# Reading a VapC Toxin Surface Through a Designed Minibinder

## The surface being covered

The patch of target that this binder covers is mostly greasy, with a few charges around its rim. The target is a type II toxin-antitoxin system VapC family toxin from unclassified Okeania; toxins of this family are typically ribonucleases. The binder is a 91-residue minibinder.

Target sequence: MSKFVVDANVAIKWVIPEIQTELVLSLLNNQDNLLLVPDFFFPEIGNILWKRVRRGEMNITQAQLSLDTLKSVDIKVFPSEPLIKSALDIAYRINQAVYDCVYLSLAINHQCLMVKSIQN

Starting binder sequence: MAKNLTDEEIKEALKGLKSPEEWRKLKEEVTAGLSEEERKERLKAFSEATVDVAMKLPKEARILDIDLDENGDVFNLNFLGEDLVKAVKKQ

This is the structural model for those sequences.
């Protein structure tokens, strides 16, 4: 069983067929992989889907179905508050947004890979 | 060496890498001189091999951060320095 941290953009590429890639499918469809995320991950997903609805790229029914699909995956959600001091240290050292550095802090604490994707 | 390596030879080379610079050099070597169609297929295979090897690397030495582009190919492989790892573990 392999574990890794994913960001919201990777997960979006899994649930939206038009932007799926084979690598993202292979990572998230594999039952032997355990996916780790911070607790603001799902609000982040919700906001990405809302922006697509607002732009007319999907309707609200499709957005809700995407959420249902993502929630069917075995994703371990971790509270972000215990990670914030280390995330701030990381952000200071590498000059990156604190939100991104919470993901990195989670990955470092679990001694696992972080996979992230640029936004489409 | 570069563009005729098998998938297994690429994975073996990836296991020996010690830095992002070595990873970028290998990526360039295995994709150099290819047609656009051949390059696309090689990048897909190289990205899959990079992720597979990275998930199996020893954790006590470093943490790998992998950036995917909009096509799902690996465009950057990041190493976290020992000082940063120590700072996080101290928390």
């Amino acid at each position: 069983m392999s574990k890794f941290v994913v960001d919201a953009n990777v997960a979006i590429k899994w649930v939206i067929p038009e932007i799926q890639t084979e690598l993202v499918l292979s990572l998230l469809n594999n039952q032997d992989n355990l996916l780790l995320v911070p607790d603001f991950f799902f609000p982040e997903i919700g906001n990405i889907l809302w922006k697509r609805v607002r732009r007319g790229e999907m309707n609200i029914t499709q957005a809700q179905l995407s959420l249902d699909t993502l929630k069917s995956v075995d994703i371990k959600v971790f509270p972000s508050e215990p990670l914030i001091k280390s995330a701030l240290d990381i952000a200071y050292r590498i000059n990156q947004a604190v939100y991104d550095c919470v993901y990195l802090s989670l990955a470092i604490n679990h001694q696992c890979l972080m996979v992230k994707s640029i936004q489409n | 060496m570069a563009k005729n390596l098998t998938d297994e030879e690429i994975k073996e080379a990836l296991k020996g890498l010690k830095s992002p610079e070595e990873w970028r050099k290998l990526k360039e070597e295995v994709t150099a001189g290819l047609s656009e169609e051949e390059r696309k297929e090689r990048l897909k295979a190289f990205s899959e091999a990079t992720v597979d090897v990275a998930m199996k690397l020893p954790k006590e030495a470093r943490i790998l951060d992998i950036d995917l582009d909009e096509n799902g190919d690996v465009f950057n492989l990041n190493f976290l320095g020992e000082d940063l790892v120590k700072a996080v573990k101290k928390q």

On the target, Phe4, Leu23, Leu27, Ile90, Ile108, Leu113 and Val115 supply the greasy surface, while Glu22, Arg93 and Lys116 add charge. The binder meets it with three elements. Its helix 3 lies along Glu22, Leu23 and Leu27. Its first strand pairs, backbone to backbone, with the target strand at Met114, Lys116 and Ile118. Its last helix sits against Ile90, Arg93 and Ile108.

Every structure and every binding outcome below comes from computation, not from an experiment, and whether any of these designs really binds is unknown. Each candidate is compared with the template, the best design so far, which at first is the starting design.

## The last helix, by Ile90 and Ile108

Give me a call on L84Y/V88T: keep, cut, or indifferent? In the template, the binder's Leu84 rests on the target's Ile90 and Arg93, and Val88 touches Ser86, Ile90 and Ile108.

Prediction: Cut; binding worsens, and the template stays. The model does not place either new side chain reliably. A likely reason is that Tyr is bulkier than Leu and Thr more polar than Val, a poorer match for the two isoleucines. The pair was tried together, so the blame cannot be divided.

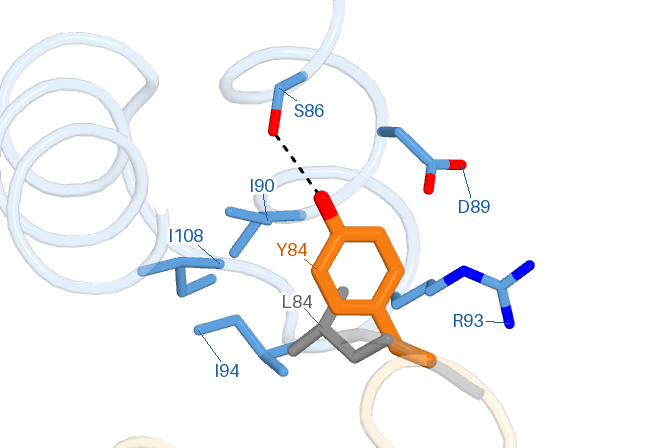
Close-up of L84Y, old side chain gray and new one orange, with the target's Ser86, Asp89, Ile90, Arg93, Ile94 and Ile108 in blue. The close-ups each come from a single predicted structure, whose polar contacts are dashed; only those that persist from model to model count as bonds in the text.

## Helix 3 at Glu22, and the first strand

Is K44E/G72S harmful or helpful? The binder's Lys44 forms a salt bridge with the target's Glu22. Gly72, in a loop, only grazes Thr21 and Leu23.

Prediction: Harmful, apparently; binding is worse and the template is unchanged. Neither new residue has a dependable position. The probable problem is charge: Glu44 would put a negative group near Glu22, where the binder's Glu48 already sits close by.

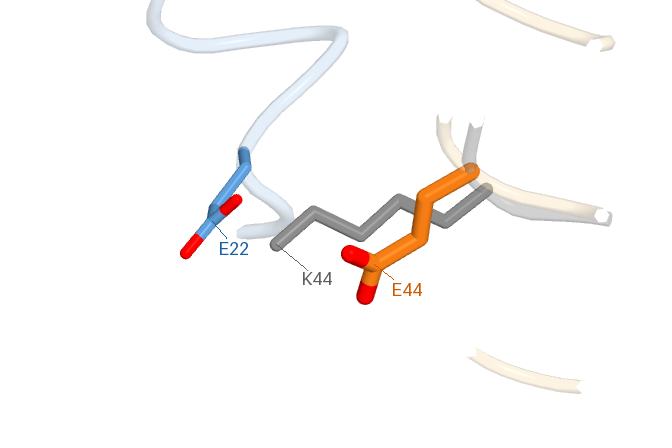
Close-up of K44E, laid onto the earlier design's pose, with the target's Glu22.

Assess whether L68Q/E70Y damages binding to the target. On the first strand, Leu68 touches the target's Val115 and Ser117, and its backbone hydrogen-bonds with Lys116 and Ile118. Glu70 makes only slight contact with Lys13, Thr21, Ile118 and Asn120.

Prediction: It does; binding suffers, and the template stands. The new side chains cannot be placed with confidence. Gln is polar where Leu met Val115, which may be part of the cost, though Tyr70 could share it.

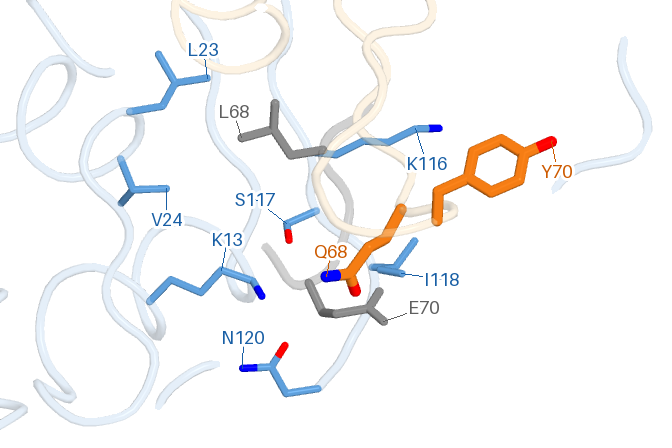
Close-up of L68Q and E70Y, laid onto the earlier design's pose, with the target's Lys13, Leu23, Val24, Lys116, Ser117, Ile118 and Asn120.

Give me a call on D65V: keep, cut, or indifferent? The binder's Asp65 forms a salt bridge with the target's Lys116 and also lies against Leu104.

Prediction: Keep; binding improves by a wide margin, and this candidate becomes the template. Val65 now touches Met114 and Lys116. Elsewhere, the binder's Met55 and Lys59 gain contact with Leu113, and Lys59 also reaches Cys112. The salt bridge is gone, so the likely gain is from a small greasy side chain suiting a largely greasy neighborhood better than a charged one.

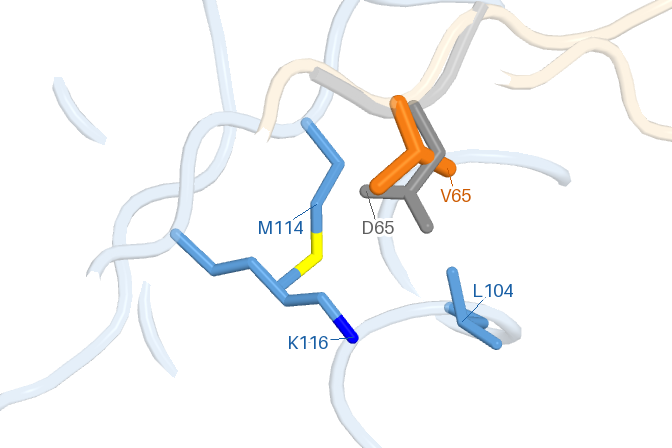
Close-up of D65V with the target's Leu104, Met114 and Lys116.

## Met55, Lys44 and a distant loop

Is M55L harmful or helpful? In the new template, the binder's Met55 touches the target's Phe4 and Leu113.

Prediction: Harmful, apparently; binding is worse, so Met55 stays. Leu55 keeps both contacts, and the binder's Ile63 even gains one with Cys112. The contacts therefore do not explain the loss.

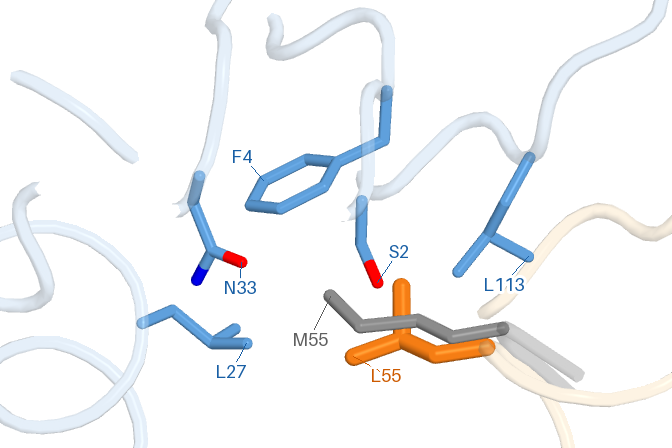
Close-up of M55L with the target's Ser2, Phe4, Leu27, Asn33 and Leu113.

Assess whether K44Y/D67Q damages binding to the target. Each old residue holds a salt bridge, Lys44 with the target's Glu22 and Asp67 with its Lys116.

Prediction: It does; binding suffers badly, and the template remains. Neither replacement settles into a trustworthy position. The candidate gives up two charge pairings at once, which may be why it falls so far.

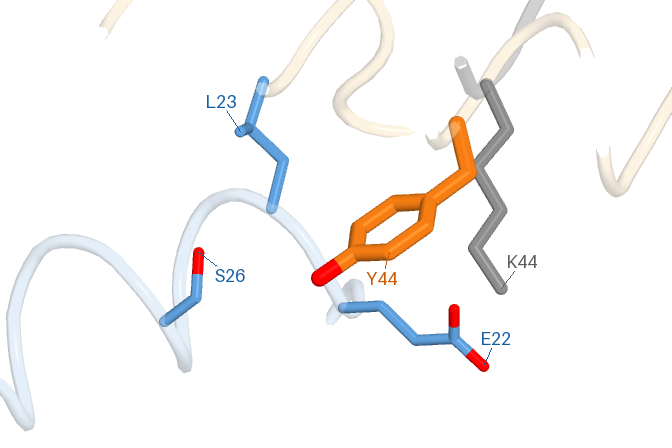
Close-up of K44Y with the target's Glu22, Leu23 and Ser26.

Give me a call on K44Y alone: keep, cut, or indifferent? The template's Lys44 is still paired with the target's Glu22.

Prediction: Cut; binding worsens, though less severely than for the pair before it. Tyr44 still lies against Glu22, and the nearby repulsion between the binder's Glu48 and Glu22 disappears. The lost salt bridge is a plausible cost. Away from the mutation, the binder's Gln91 also loses a hydrogen bond to Ser86.

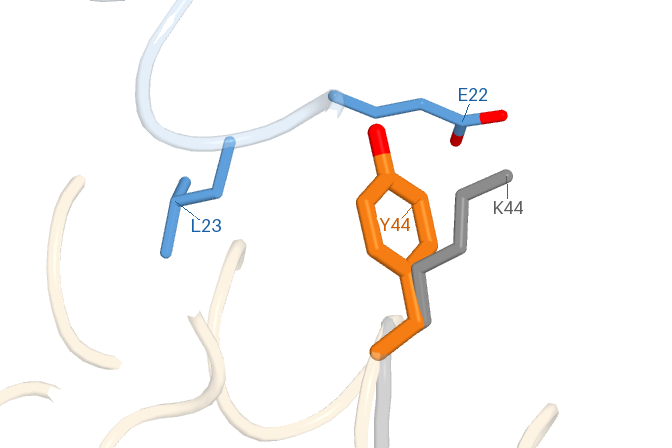
Close-up of K44Y with the target's Glu22 and Leu23.

Is T6S harmful or helpful? Thr6 sits in a binder loop with no lasting contact with the target.

Prediction: Harmful, apparently; binding is worse, and the template is kept. Ser6 touches nothing on the target either. The only listed change is that the binder's Ile66 loses its contact with Leu113, and nothing in the contacts shows how so distant a mutation would cause that.

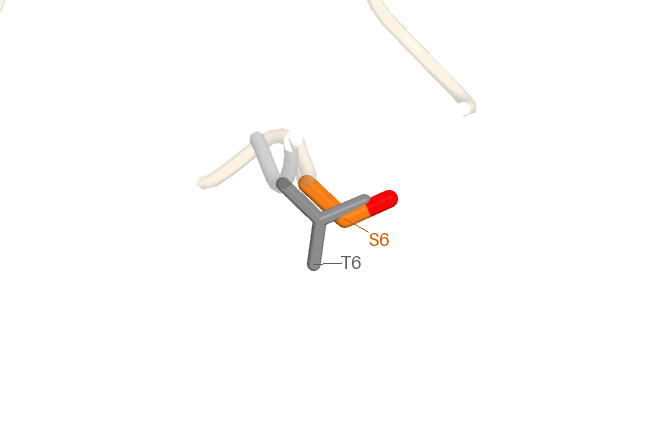
Close-up of T6S, where no target residue is close enough to be drawn.

## Helix 3 and the first strand together

Assess whether K44R/D69L damages binding to the target. Lys44 is salt-bridged to the target's Glu22, while Asp69, on the strand, lies loosely near Lys13, Ser117 and Ile118.

Prediction: It does; binding suffers heavily, and the template is retained. Neither new side chain is placed reliably. Arg44 keeps the positive charge, so one possible cause is Leu69 removing a negative charge near Lys13. The two mutations were never separated.

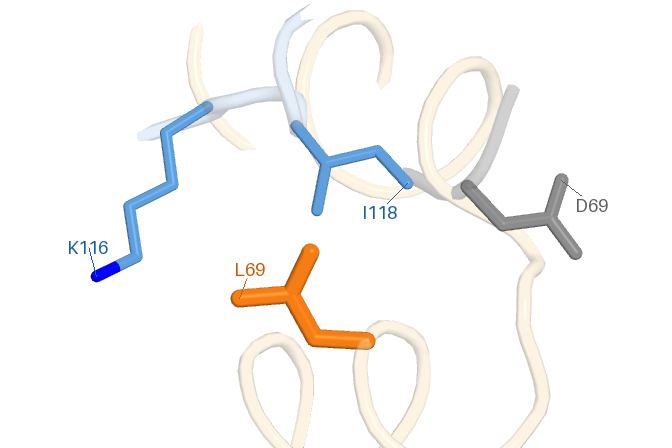
Close-up of D69L, laid onto the earlier design's pose, with the target's Lys116 and Ile118.

Give me a call on L64K/N71H: keep, cut, or indifferent? The binder's Leu64 contributes a backbone hydrogen bond with the target's Met114, and Asn71 just reaches Thr21.

Prediction: Cut; binding worsens greatly, and the template holds. Both contacts survive, but the binder shifts in its pose. Lys59 loses Cys112 and Leu113, and Ile63 loses Ala107. A charged Lys64 close to greasy Leu113 may be the poor fit, although His71 arrived with it.

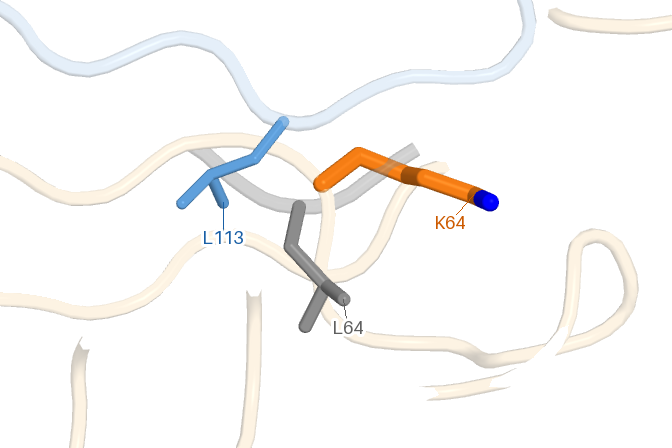
Close-up of L64K with the target's Leu113.

Is E48V/L68M harmful or helpful? The binder's Glu48 sits uncomfortably near the target's Glu22, like charge facing like. Leu68 touches Val115 and Ser117, with its backbone bonded to Lys116 and Ile118.

Prediction: Harmful, apparently, and by a large margin; the template is not replaced. Yet Val48 now touches Glu22 and Leu23, and Met68 adds Val10, Leu23 and Val24 to its old contacts. The salt bridge from Lys44 to Glu22 is lost, but it is hard to say whether that accounts for so large a drop. More contacts do not guarantee a better prediction.

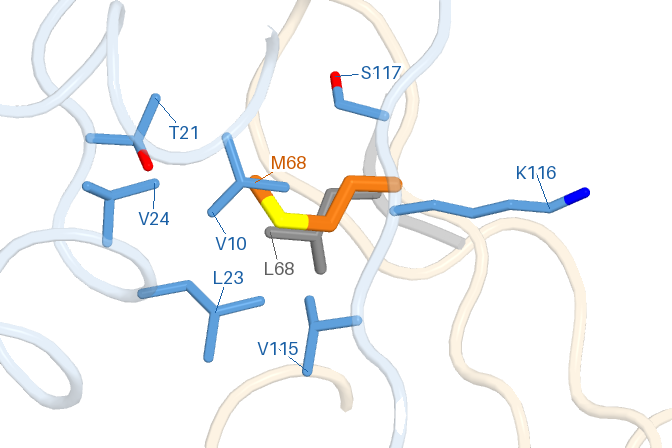
Close-up of L68M with the target's Val10, Thr21, Leu23, Val24, Val115, Lys116 and Ser117.

Assess whether K44R/S47E damages binding to the target. Lys44 pairs with the target's Glu22, and Ser47, one turn along the helix, lightly meets Leu23.

Prediction: It does; binding suffers severely, and the template continues. Arg44 preserves the salt bridge, while Glu47 has no steady contact. The likelier weak point is a charged residue placed beside greasy Leu23, but the pair does not prove it.

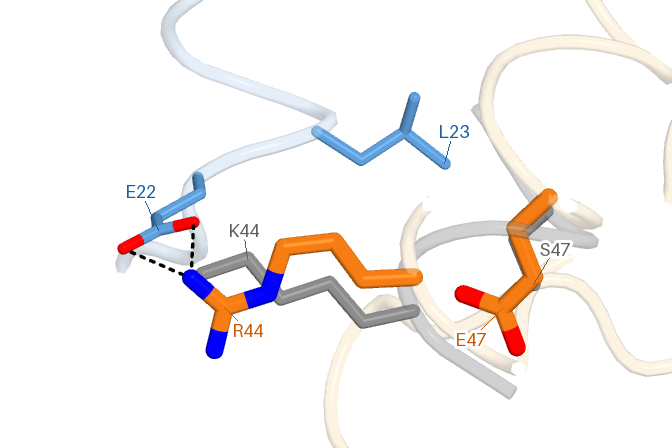
Close-up of K44R and S47E with the target's Glu22 and Leu23.

Give me a call on S47P/E60K: keep, cut, or indifferent? Ser47 has its light contact with the target's Leu23, and Glu60, in the loop before the first strand, has a similarly faint one with Gln111.

Prediction: Cut; binding worsens drastically, and the template is untouched. The model is unsure where either new residue goes. Proline tends to disrupt a helix when placed inside one, which may be what hurts here; Lys60 cannot be cleared.

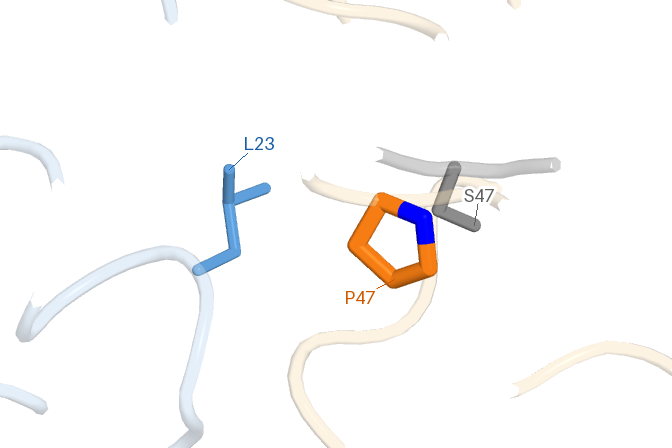
Close-up of S47P with the target's Leu23.

Is K44Y/L64P harmful or helpful? Lys44 holds the salt bridge with the target's Glu22. Leu64 offers its backbone hydrogen bond with Met114.

Prediction: Helpful, apparently; binding is better, and this candidate becomes the template. Tyr44 touches Glu22 and Leu23, and Pro64 keeps the backbone bond while meeting Leu113. K44Y alone scored worse on the same template, so Pro64 seems to matter in this pairing, perhaps because it adds greasy contact at Leu113.

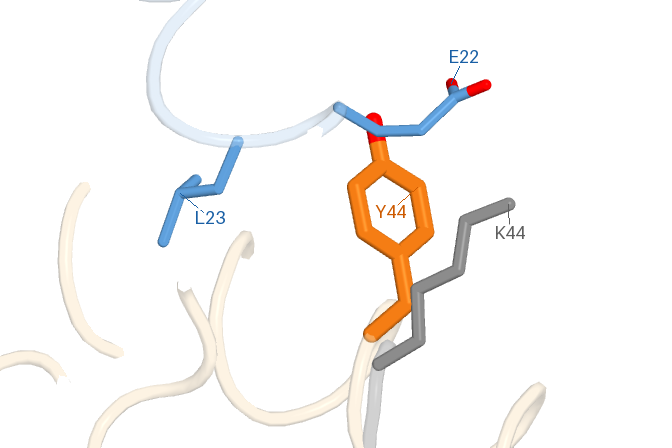
Close-up of K44Y with the target's Glu22 and Leu23.

## The loop before the strand, and Leu113

Assess whether E60R/P64N damages binding to the target. Glu60 grazes the target's Gln111, and the newly adopted Pro64 touches Leu113 and bonds through its backbone with Met114.

Prediction: It does; binding suffers strongly, and Pro64 stays in the template. Asn64 keeps the backbone bond but loses Leu113, as do the binder's Ala54 and Lys59. Arg60 finds no steady partner. A polar side chain beside Leu113 is a reasonable suspect.

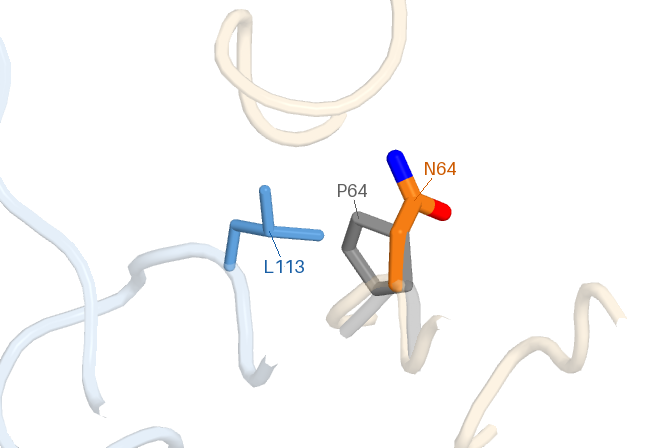
Close-up of P64N with the target's Leu113.

Give me a call on M55L/L84G: keep, cut, or indifferent? Met55 lies on the target's Phe4 and Leu113, and Leu84 on Ile90 and Arg93.

Prediction: Indifferent; binding is flat, and the template is not replaced. Leu55 adds Ser2 to its contacts, while Gly84 keeps only a trace of Arg93. The binder's Val65 gains Leu104 and Leu80 gains Ile90, but Val88 loses Ile90 and the Gln91 side chain loses its hydrogen bond to the backbone of Ser86. These gains and losses may roughly cancel.

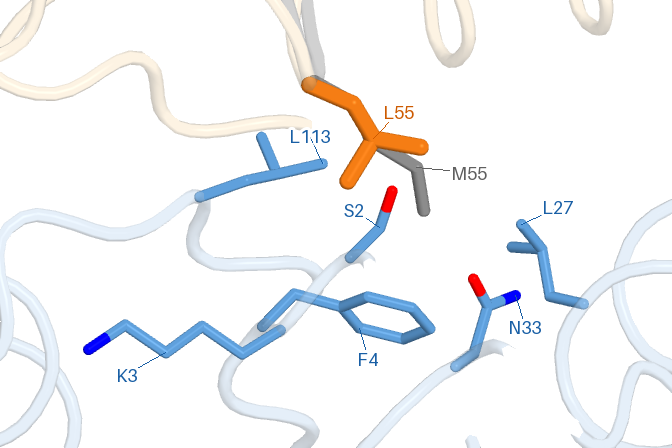
Close-up of M55L with the target's Ser2, Lys3, Phe4, Leu27, Asn33 and Leu113.

## Leu68 and its surroundings

Is K59M/L68D harmful or helpful? The binder's Lys59 touches the target's Gln111, Cys112 and Leu113. Leu68 reaches Val10, Val115 and Ser117, with its usual backbone bonds to Lys116 and Ile118.

Prediction: Harmful, apparently, and heavily so; the template persists. Neither new side chain has a dependable placement. A negative charge between two valines is a probable cause, though Met59 may contribute.

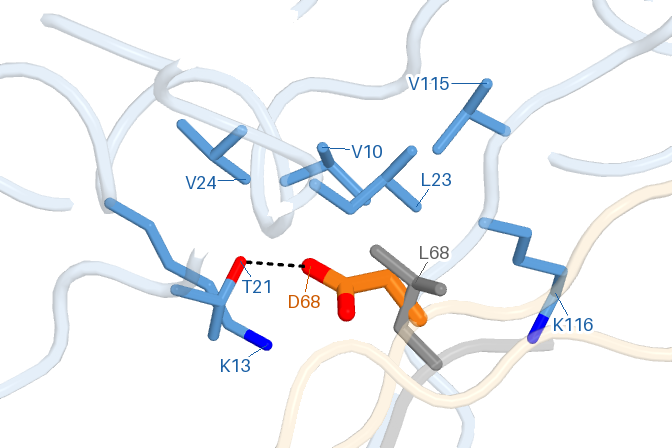
Close-up of L68D with the target's Val10, Lys13, Thr21, Leu23, Val24, Val115 and Lys116.

Assess whether M55D/L68W damages binding to the target. Met55 rests on the target's Phe4 and Leu113, and Leu68 on Val10, Val115 and Ser117.

Prediction: It does; binding suffers profoundly, and the template survives. Both replacements are left without a reliable position. Asp55 brings charge to a greasy spot and Trp68 brings much more bulk than Leu; either could be responsible.

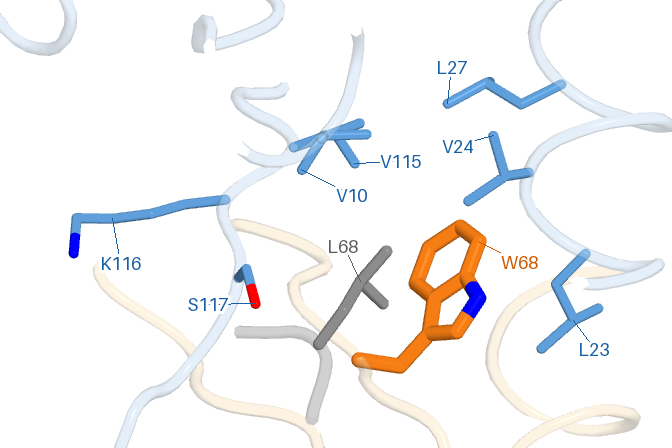
Close-up of L68W with the target's Val10, Leu23, Val24, Leu27, Val115, Lys116 and Ser117.

## The two strands near Ile118

Give me a call on D67Q/F75M: keep, cut, or indifferent? The binder's Asp67 forms a salt bridge with the target's Lys116. Phe75, on the second strand, has no steady contact in this template.

Prediction: Keep; binding improves, and the candidate becomes the template. Gln67 touches both Lys116 and Ile118, and Met75 makes slight contact with Ile118. Gln91 loses its contact with Ser86. The extra reach to Ile118 may outweigh the lost charge pairing, but the two mutations are not separated.

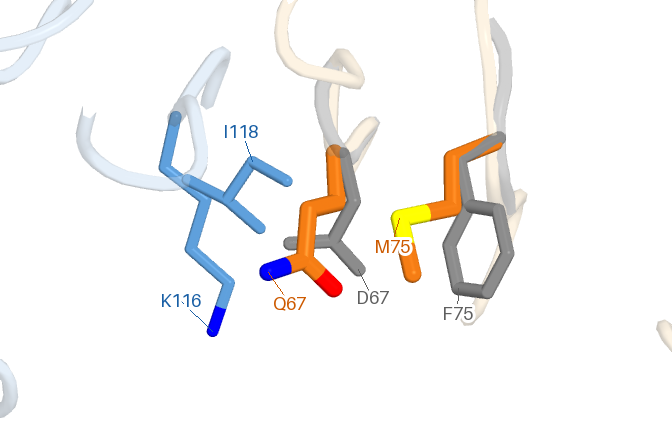
Close-up of D67Q and F75M with the target's Lys116 and Ile118.

That template is the best design overall, predicted to bind far better than the start. It carries K44Y/L64P/D65V/D67Q/F75M.

Best binder sequence: MAKNLTDEEIKEALKGLKSPEEWRKLKEEVTAGLSEEERKERLYAFSEATVDVAMKLPKEARIPVIQLDENGDVMNLNFLGEDLVKAVKKQ

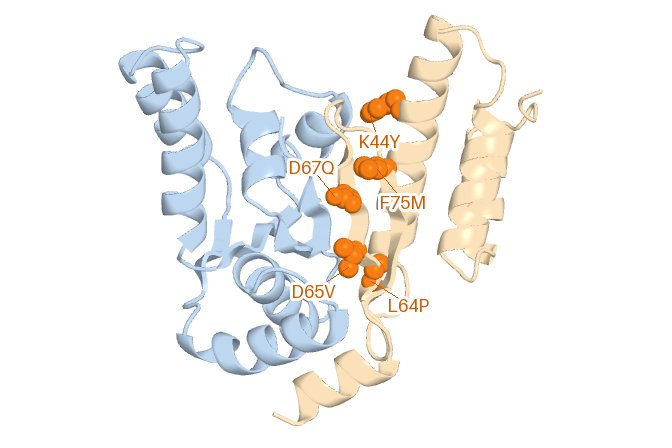
The whole final complex, target pale blue and binder pale orange, with the side chains that differ from the start as orange spheres.

## What this target wants from a binder

The predictions favor a first strand that keeps its backbone pairing with the target's Met114, Lys116 and Ile118 and shows mostly greasy side chains. The clearest lesson is at binder position 65, where Val alone is predicted to be far better than Asp. At 64, Pro beside Leu113 is favored once Tyr44 is present, while Lys and Asn appear only in candidates that fare far worse. At 68, Leu is the choice to keep: Gln, Met, Asp and Trp all come with losses, though always alongside another mutation.

On helix 3, position 44 depends on its surroundings. Lys pairs with Glu22, and Tyr is favored only together with Pro64. Glu is best avoided there, and Arg has no success to its name. Position 47 is best left as Ser, since Glu and Pro both accompany large predicted losses. Met55 is the safer choice over Leu, which is worse alone and neutral beside L84G; Asp55 appears only in a far worse pair.

Position 67 also depends on context: Gln fails beside Tyr44 in the earlier template, yet succeeds with Met75 in the later one. On the last helix, greasy residues facing Ile90 and Ile108 look sensible, but the flat result with Gly84 suggests that Leu84 may not be essential.

In short, the predictions favor greasy side chains of modest size along the strand and caution about new charges near Leu23 and Leu113. Contacts alone are an imperfect guide, as E48V/L68M shows.